The target was RraB, a ribonuclease E inhibitor from Micrococcales; the sequence used may represent one domain of it. The site ran across the face of a β-sheet, with neighbouring helices and the tail of the chain alongside. The binder was a nanobody, and residues are numbered sequentially along each chain, not by an antibody scheme.

Target sequence: MSNTERFNQEYAGWAPLREQRIELGDNLAAARPVEHFAYFGRKAHAKEAEAALRAAGFEVETARQGFKVALQATRPQSLSDEEVAAFLAEVIGVVEHARGSYDGWGAMTA

Starting nanobody: QVQLQESGGGLVQAGGSLRLSCAASGTIFIFTSMGWYRQAPGKQREWVAGITSRGTTNYADFVKGRFTISRDNAKNTVFLQMNSLKPEDTAVYYCNRELYGGPSDYTPWGKGTQVTVSS

The predicted pose of the binder on its target:
């Protein structure tokens, strides 16, 4: 199953964000913790994604949020165009394979 | 809608200290990275310090160990302890979340808190 549409939506938003970060003085080549967010309708689906993300080197936390399970996965990464494309494809792929919904990412300026 | 309220600014002599606070309205603030930024008149806003949801911190070079960011997730509050203040630290200081993609919510900039450092 292709998740190209979700990747395209998320990556299309990167260029304007990159410009904003450069304006704030961000060193995009520097590694910093990059936090990814997702939601799952079932605990078992969240556990599947958690296991795959931990195997890929992410630290993972989950919490109940209403009737869903919220997941946050964090790994040190740079914000070069190639790395942003790579981590979006990787995390969206794992999340959607486990029947979750990718819900964006965050990173402090570095 | 998340709203941010900065406080703790004021007038201080060079070498002095101030502690800024950033209170967020909202409930799931603890999952996001937070940052402090500053803007002097006629200049672009610049990043000062950041803290992840797990408490990992980073600082702009110009603070050189003078500033410390921290957070109290139970109170939805982020702090900036500013020591050894210099006149060039004079600016309006703002806090904000770092969140991209997914839900289209963004957090508008607050009014900020003025820090004025006299020589």
């Amino acid at each position: 199953m292709s998740n190209t549409e979700r990747f395209n939506q998320e990556y299309a938003g990167w260029a304007p964000l990159r410009e904003q970060r450069i304006e704030l003085g961000d060193n995009l080549a520097a590694a910093r913790p990059v936090e990814h967010f997702a939601y799952f309708g079932r605990k078992a689906h969240a556990k599947e994604a958690e296991a795959a993300l931990r195997a890929a080197g992410f630290e993972v936390e989950t919490a109940r949020q209403g009737f869903k399970v919220a997941l946050q996965a964090t790994r040190p990464q740079s914000l070069s165009d190639e790395e942003v494309a790579a981590f979006l494809a990787e995390v969206i792929g794992v999340v959607e394979h486990a029947r979750g919904s990718y819900d964006g990412w965050g990173a402090m300026t570095a | 809608q998340v709203q941010l309220q900065e406080s703790g600014g004021g007038l201080v002599q060079a070498g002095g200290s101030l502690r800024l606070s950033c209170a967020a309205s909202g409930t799931i603030f603890i999952f996001t990275s937070m940052g402090w930024y500053r803007q002097a008149p006629g200049k672009q806003r610049e990043w000062v310090a950041g803290i992840t949801s797990r408490g990992t911190t980073n600082y702009a070079d110009f603070v050189k160990g003078r500033f410390t960011i921290s957070r109290d997730n139970a109170k939805n509050t982020v702090f900036l302890q500013m020591n050894s203040l210099k006149p060039e630290d004079t600016a309006v200081y703002y806090c904000n979340r770092e969140l991209y993609g997914g839900p289209s919510d963004y957090t508008p900039w607050g009014k900020g808190t003025q820090v004025t450092v006299s020589s």

All structures were computed, and the effect of each substitution was judged from the predicted interface rather than measured. Each step was built on the best design so far and compared with it.

## Step 1: position 100

We began in CDR3 with p.Tyr100Lys. The tyrosine lay against the target's Leu17, Arg21, Trp105 and Gly106, hydrogen-bonded to Arg21, and paired backbones with Trp105. The predicted effect was strongly negative, and the substitution was dropped. No reliable binding arrangement emerged, perhaps because lysine brought a positive charge close to Arg21.

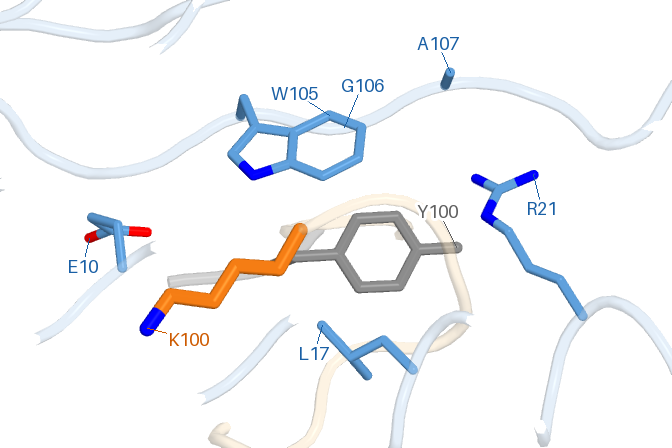
Here p.Tyr100Lys is shown near the target's Leu17, Arg21 and Trp105, with the old side chain gray, the new one orange and target residues blue. Only one of the repeated predictions is pictured each time, with dashes for its possible hydrogen bonds; the description keeps to bonds found in a majority of the models.

## Step 2: positions 33 and 102

Next came p.Ser33Arg + p.Gly102Arg. The serine hydrogen-bonded to the target's Glu35 through both side chain and backbone, while the glycine's backbone bonded to Glu10. The modelled interaction became much weaker, and the starting design stayed. Again the model could not place the binder with confidence. Arginine may have crowded either position, but the two effects could not be separated.

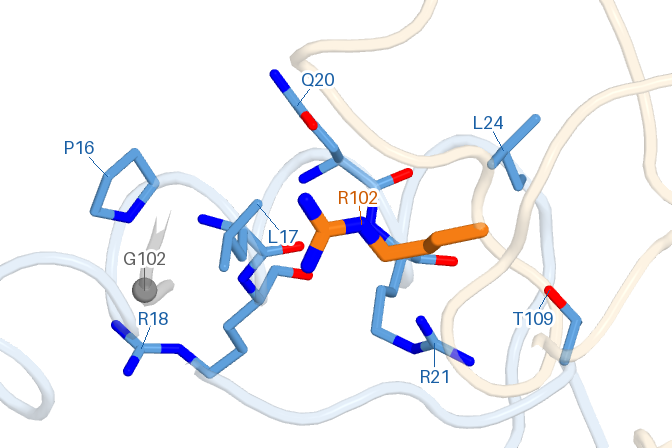
The p.Gly102Arg substitution is overlaid on the earlier design's pose, with the target's Leu17, Arg18 and Arg21.

## Step 3: positions 29 and 31

In CDR1 we had p.Phe29Tyr + p.Phe31Arg. Phe29 had no lasting contact, whereas Phe31 rested on the target's Phe37, Ala63, Ala70 and Gln72. The predicted effect was neutral, and neither was kept. Tyr29 grazed the target's Gln65, and Arg31 only brushed Phe37, Glu61 and Gln72. The lost aromatic packing may have mattered less than it appeared to.

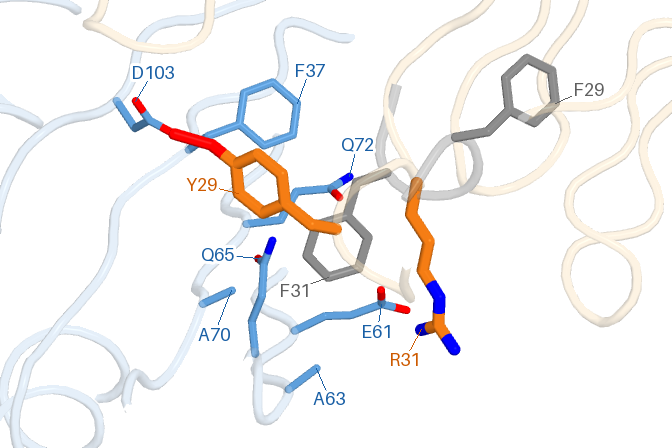
The pair p.Phe29Tyr + p.Phe31Arg appears with the target's Phe37, Glu61, Gln65 and Gln72.

## Step 4: position 105

With p.Asp105Gly, CDR3 lost an aspartate that had no stable contact with the target. The modelled interaction got stronger, making this the best design so far. Glycine made no steady contact either, so contacts offered no explanation. Added loop freedom, or one less negative charge near an acidic target, might have helped.

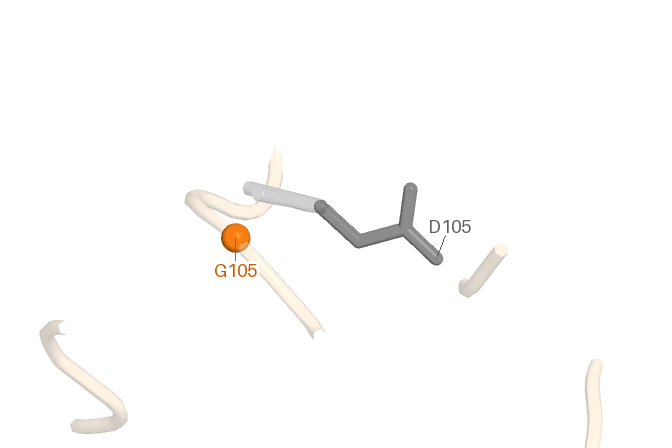
The binder's p.Asp105Gly is shown with no target residue close enough to draw.

## Step 5: position 99

The substitution p.Leu99His replaced a leucine that sat against the target's Phe37. Its predicted effect was large and positive, and it was carried forward alongside Gly105. Histidine retained the Phe37 contact and added a hydrogen bond to the backbone of the target's Asp103. Its ring probably suited a spot where an aromatic surface adjoined exposed backbone, since it could pack and bond at once.

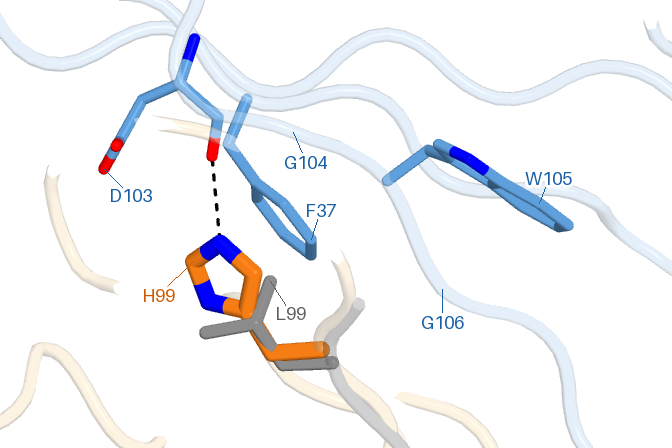
Here p.Leu99His is seen beside the target's Phe37, Asp103 and Trp105.

## Step 6: position 31

We returned to CDR1 with p.Phe31Asn. The phenylalanine now covered the target's Phe37, Glu61, Thr62, Ala63, Ala70, Leu71 and Gln72, and its backbone bonded to Gln72. The modelled interaction was essentially unchanged, so Phe31 stayed. Asparagine kept only the backbone bond, while the binder's Phe29 gained contact with the target's Tyr39, possibly compensating.

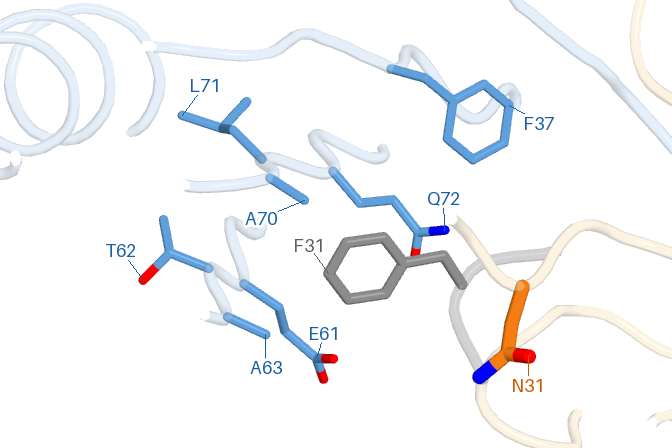
The p.Phe31Asn substitution is drawn with the target's Phe37, Ala63, Ala70 and Gln72.

## Step 7: position 99

Then p.His99Asn replaced the ring that touched the target's Phe37 and bonded to the Asp103 backbone. The modelled interaction weakened sharply, and histidine was retained. Asparagine merely skimmed the target's Trp105 and Gly106, and the binder's Tyr100 lost its hydrogen bonds to Arg21, Trp105 and Ala107. Polarity alone seemed insufficient; histidine's shape may also have held its neighbour in place.

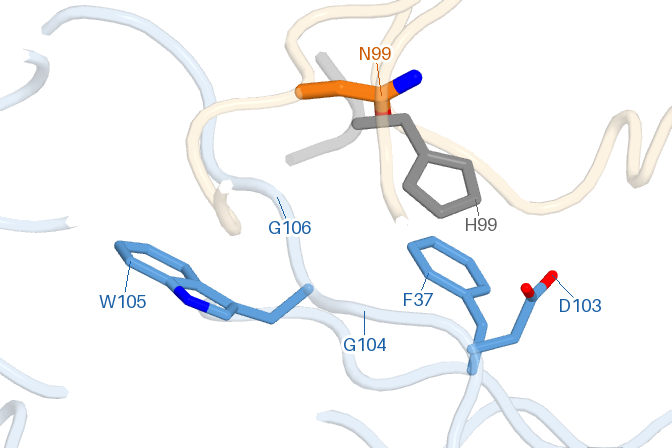
This view shows p.His99Asn with the target's Phe37, Asp103, Trp105 and Gly106.

## Step 8: positions 58 and 104

This step combined p.Asn58Thr + p.Ser104Tyr. Asn58, in CDR2, leaned on the target's Met108, and Ser104 hydrogen-bonded to the target's Asp103 through side chain and backbone. The predicted effect was strongly negative, and both were discarded. Thr58 still touched Met108, and Tyr104 kept the backbone bond while exchanging the side-chain bond for packing. Such modest contact changes did not explain the size of the loss.

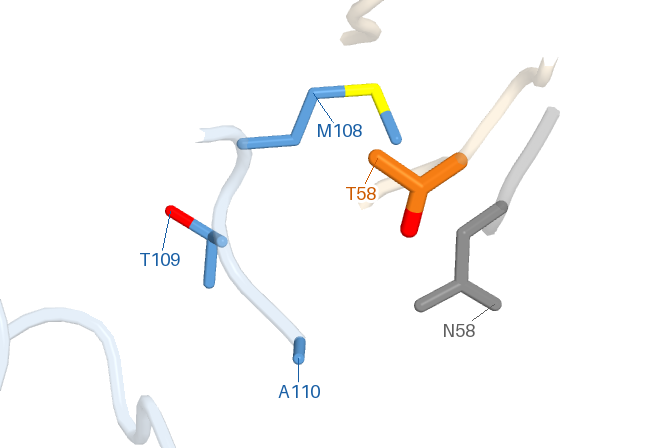
The p.Asn58Thr substitution appears beside the target's Met108, Thr109 and Ala110.

## Step 9: position 31

With p.Phe31Glu, an acid replaced the ring spread across the target's sheet from Phe37 to Gln72. The predicted effect was negligible, and the design was left as it was. The backbone bond to Gln72 survived, while the binder's Phe29 reached the target's Tyr39 and Gln65, and its Ile30 reached Ala70. CDR1 seemed able to redistribute its packing.

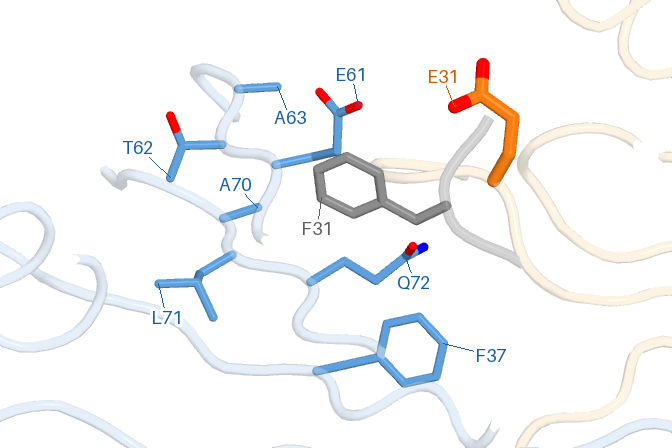
Here p.Phe31Glu is shown with the target's Phe37, Glu61, Ala70 and Gln72.

## Step 10: positions 30 and 106

The pair p.Ile30Gly + p.Tyr106Gly removed bulky side chains from CDR1 and CDR3, neither in steady contact with the target. The predicted effect was positive, and both joined His99 and Gly105 in the best design so far. The glycines formed no lasting contacts, leaving the gain unexplained. Either might have let its loop settle more favourably.

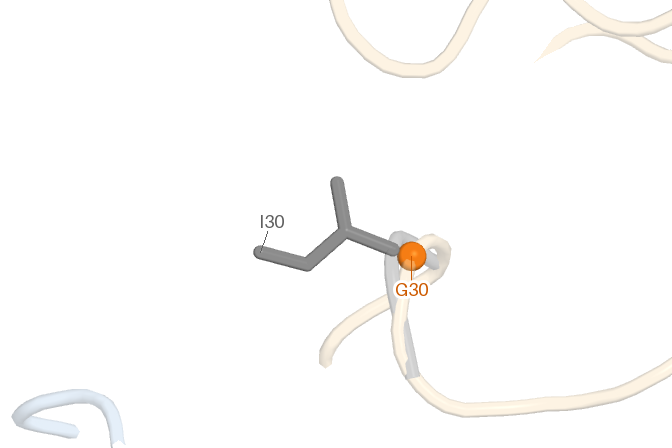
The binder's p.Ile30Gly is shown without target residues, none being near enough.

## Step 11: position 53

In CDR2, p.Ser53Lys replaced a serine that hydrogen-bonded to the target's Glu35 and Gln72. The modelled interaction got weaker, so serine remained. Lysine formed a salt bridge with the target's Glu61 but lost the serine's bonds, and the binder's Phe31 left Phe37, Glu61 and Thr62. The charge pair apparently could not make up for a close-fitting hydroxyl.

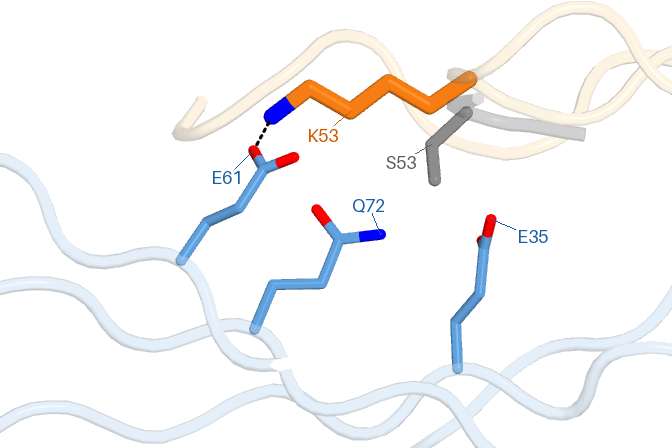
The p.Ser53Lys substitution is drawn with the target's Glu35, Glu61 and Gln72.

## Step 12: position 53

The same serine, with its bonds to the target's Glu35 and Gln72, was exchanged in p.Ser53Arg. Here too the predicted effect was negative, and the substitution was set aside. Arginine likewise traded those bonds for a salt bridge to Glu61, and the binder's Ile28 and Phe31 lost packing. Both long, basic side chains were probably too large for this spot.

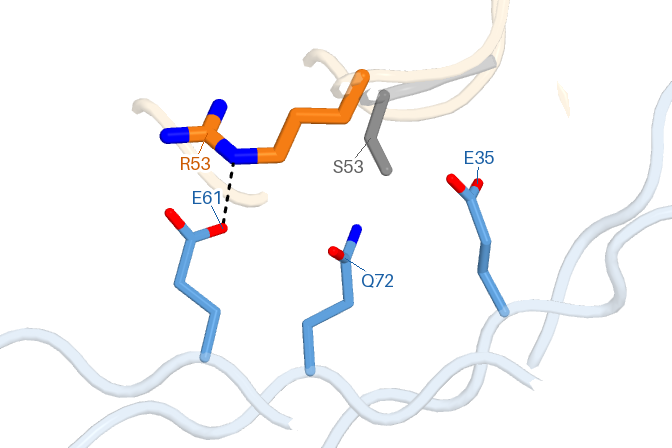
This view places p.Ser53Arg among the target's Glu35, Glu61 and Gln72.

## Step 13: position 104

Now p.Ser104Tyr came alone, replacing the serine bonded to the target's Asp103. The modelled interaction held about level, and serine stayed. Tyrosine preserved the backbone bond and lay against the target's Tyr39 and Asp103. This tolerance pointed to Thr58, or the combination, as the trouble in step 8, although the background design had since changed.

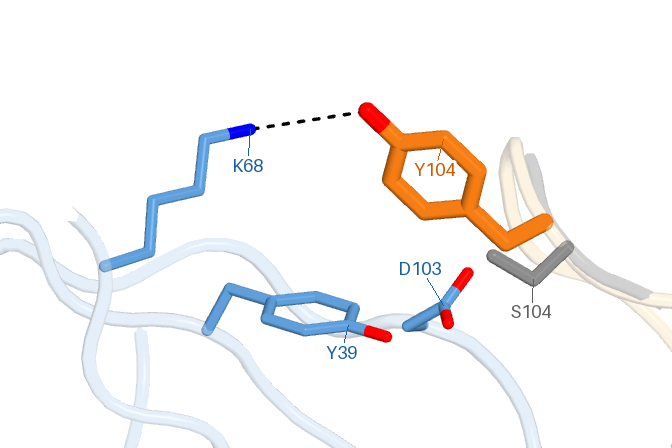
Here p.Ser104Tyr appears with the target's Tyr39, Lys68 and Asp103.

## Step 14: positions 53 and 99

In p.Ser53Lys + p.His99Thr, the outgoing serine bonded to the target's Glu35 and Gln72, and the histidine engaged Phe37 and the Asp103 backbone. The modelled interaction was far weaker, and neither was adopted. Lys53 again paired with Glu61, while Thr99 touched the target's Phe37 and Gly106 without bonding to Asp103. Because Lys53 alone had cost less, losing histidine probably added to the damage.

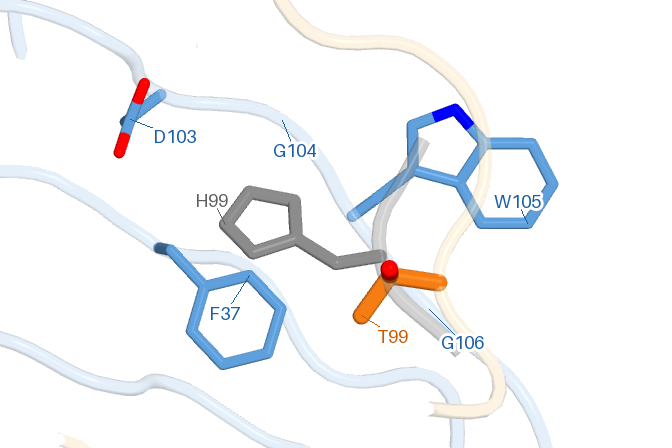
The p.His99Thr substitution is shown beside the target's Phe37, Asp103 and Gly106.

## Step 15: position 56

Next, p.Thr56Glu changed a CDR2 threonine that only grazed the target's Met108. There was little predicted effect either way, and threonine was kept. Glutamate rested on the target's Pro33 but found no charged partner, as might be expected at a tolerant edge of the interface.

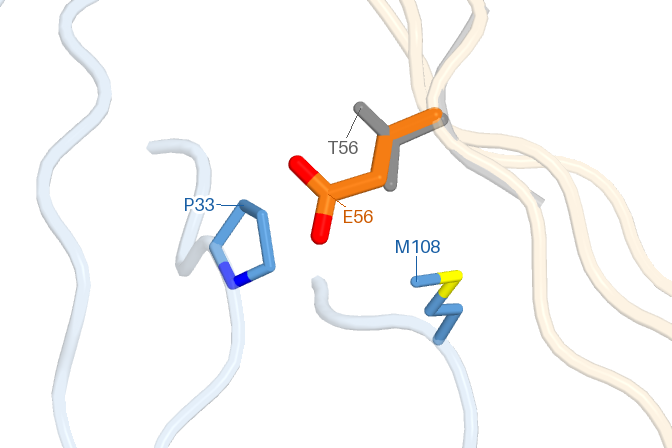
This view shows p.Thr56Glu with the target's Pro33 and Met108.

## Step 16: position 100

With p.Tyr100Arg, we revisited the tyrosine that packed against the target's Leu17, Trp105 and Gly106 and hydrogen-bonded to Arg21 and the backbones of Trp105 and Ala107. The predicted effect was negative, so tyrosine stayed. Arginine kept only the Leu17 contact and the backbone pairing with Trp105. As with lysine, repulsion from Arg21 was a plausible cause.

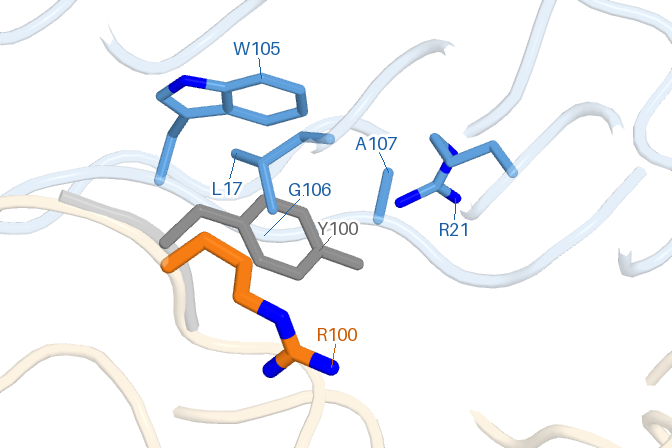
Here p.Tyr100Arg is drawn with the target's Leu17, Arg21, Trp105 and Ala107.

## Step 17: positions 100 and 103

The pair p.Tyr100Thr + p.Pro103Arg replaced that same tyrosine, nestled by the target's Leu17, Arg21 and Trp105, and a proline resting on the target's Asp103. The modelled interaction scarcely changed, and neither was carried forward. Thr100 still packed against Leu17 and Trp105 and kept the backbone pairing, while the backbone of the binder's Arg103 bonded to Asp103. An uncharged residue might therefore suffice at position 100, though Arg103 could have masked a loss.

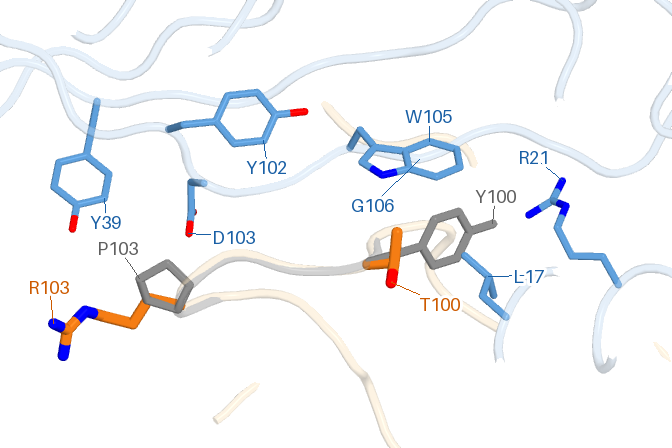
The pair p.Tyr100Thr + p.Pro103Arg appears with the target's Leu17, Arg21, Asp103 and Trp105.

## Step 18: position 33

The substitution p.Ser33Thr added a methyl group to the serine that hydrogen-bonded to the target's Glu35. The predicted effect was neutral, and serine remained. Threonine kept both bonds and touched the target's Met108, while the binder's Asn58 lost its contact there. Preserving the hydroxyl probably made this an even exchange.

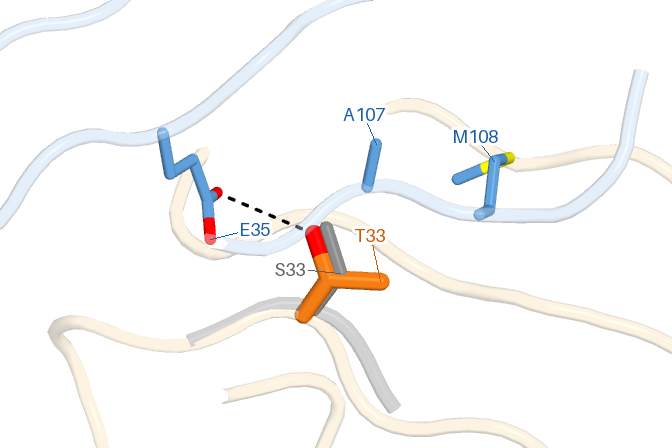
The p.Ser33Thr substitution is shown with the target's Glu35, Ala107 and Met108.

The best design overall was the one from step 10, carrying p.Ile30Gly + p.Leu99His + p.Asp105Gly + p.Tyr106Gly. Its modelled interaction was far stronger than that of the starting design, and its interface was predicted with confidence.

Final nanobody: QVQLQESGGGLVQAGGSLRLSCAASGTIFGFTSMGWYRQAPGKQREWVAGITSRGTTNYADFVKGRFTISRDNAKNTVFLQMNSLKPEDTAVYYCNREHYGGPSGGTPWGKGTQVTVSS

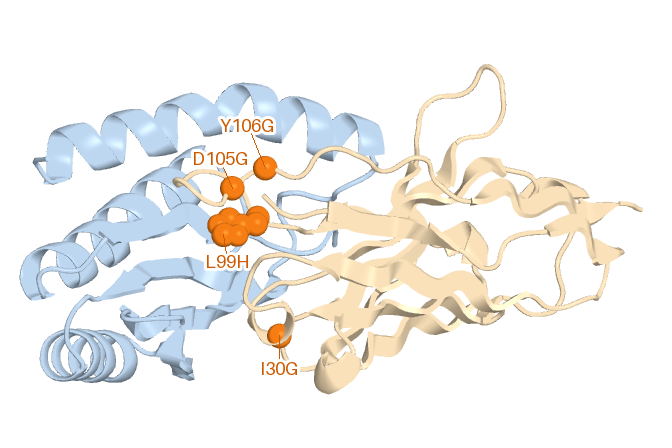
The final complex shows the target in pale blue, the binder in pale orange and the substituted positions as orange spheres.

So what did this target want? Above all, the predictions favoured histidine at binder position 99, packing against the target's Phe37 while bonding to the Asp103 backbone; leucine and asparagine did much less well. At position 100, they favoured an uncharged residue that touched the target's Leu17 and paired backbones with Trp105. They also favoured small hydroxyl side chains facing the target's Glu35: serine at binder position 53, and serine or threonine at 33.

Asn58 was the safer choice beside the target's Met108. Glycine was favoured at binder position 105, and at 30 and 106 as a pair, despite making no steady contacts. Positions 31, 56 and 104 tolerated the substitutions tried singly, even though Phe31 looked like an anchor.

The predictions argued against lysine or arginine at binder positions 53 and 100, and against arginines at 33 and 102 together. Although the site was rich in acidic residues, it appeared to reward well-placed hydrogen bonds more than added positive charge.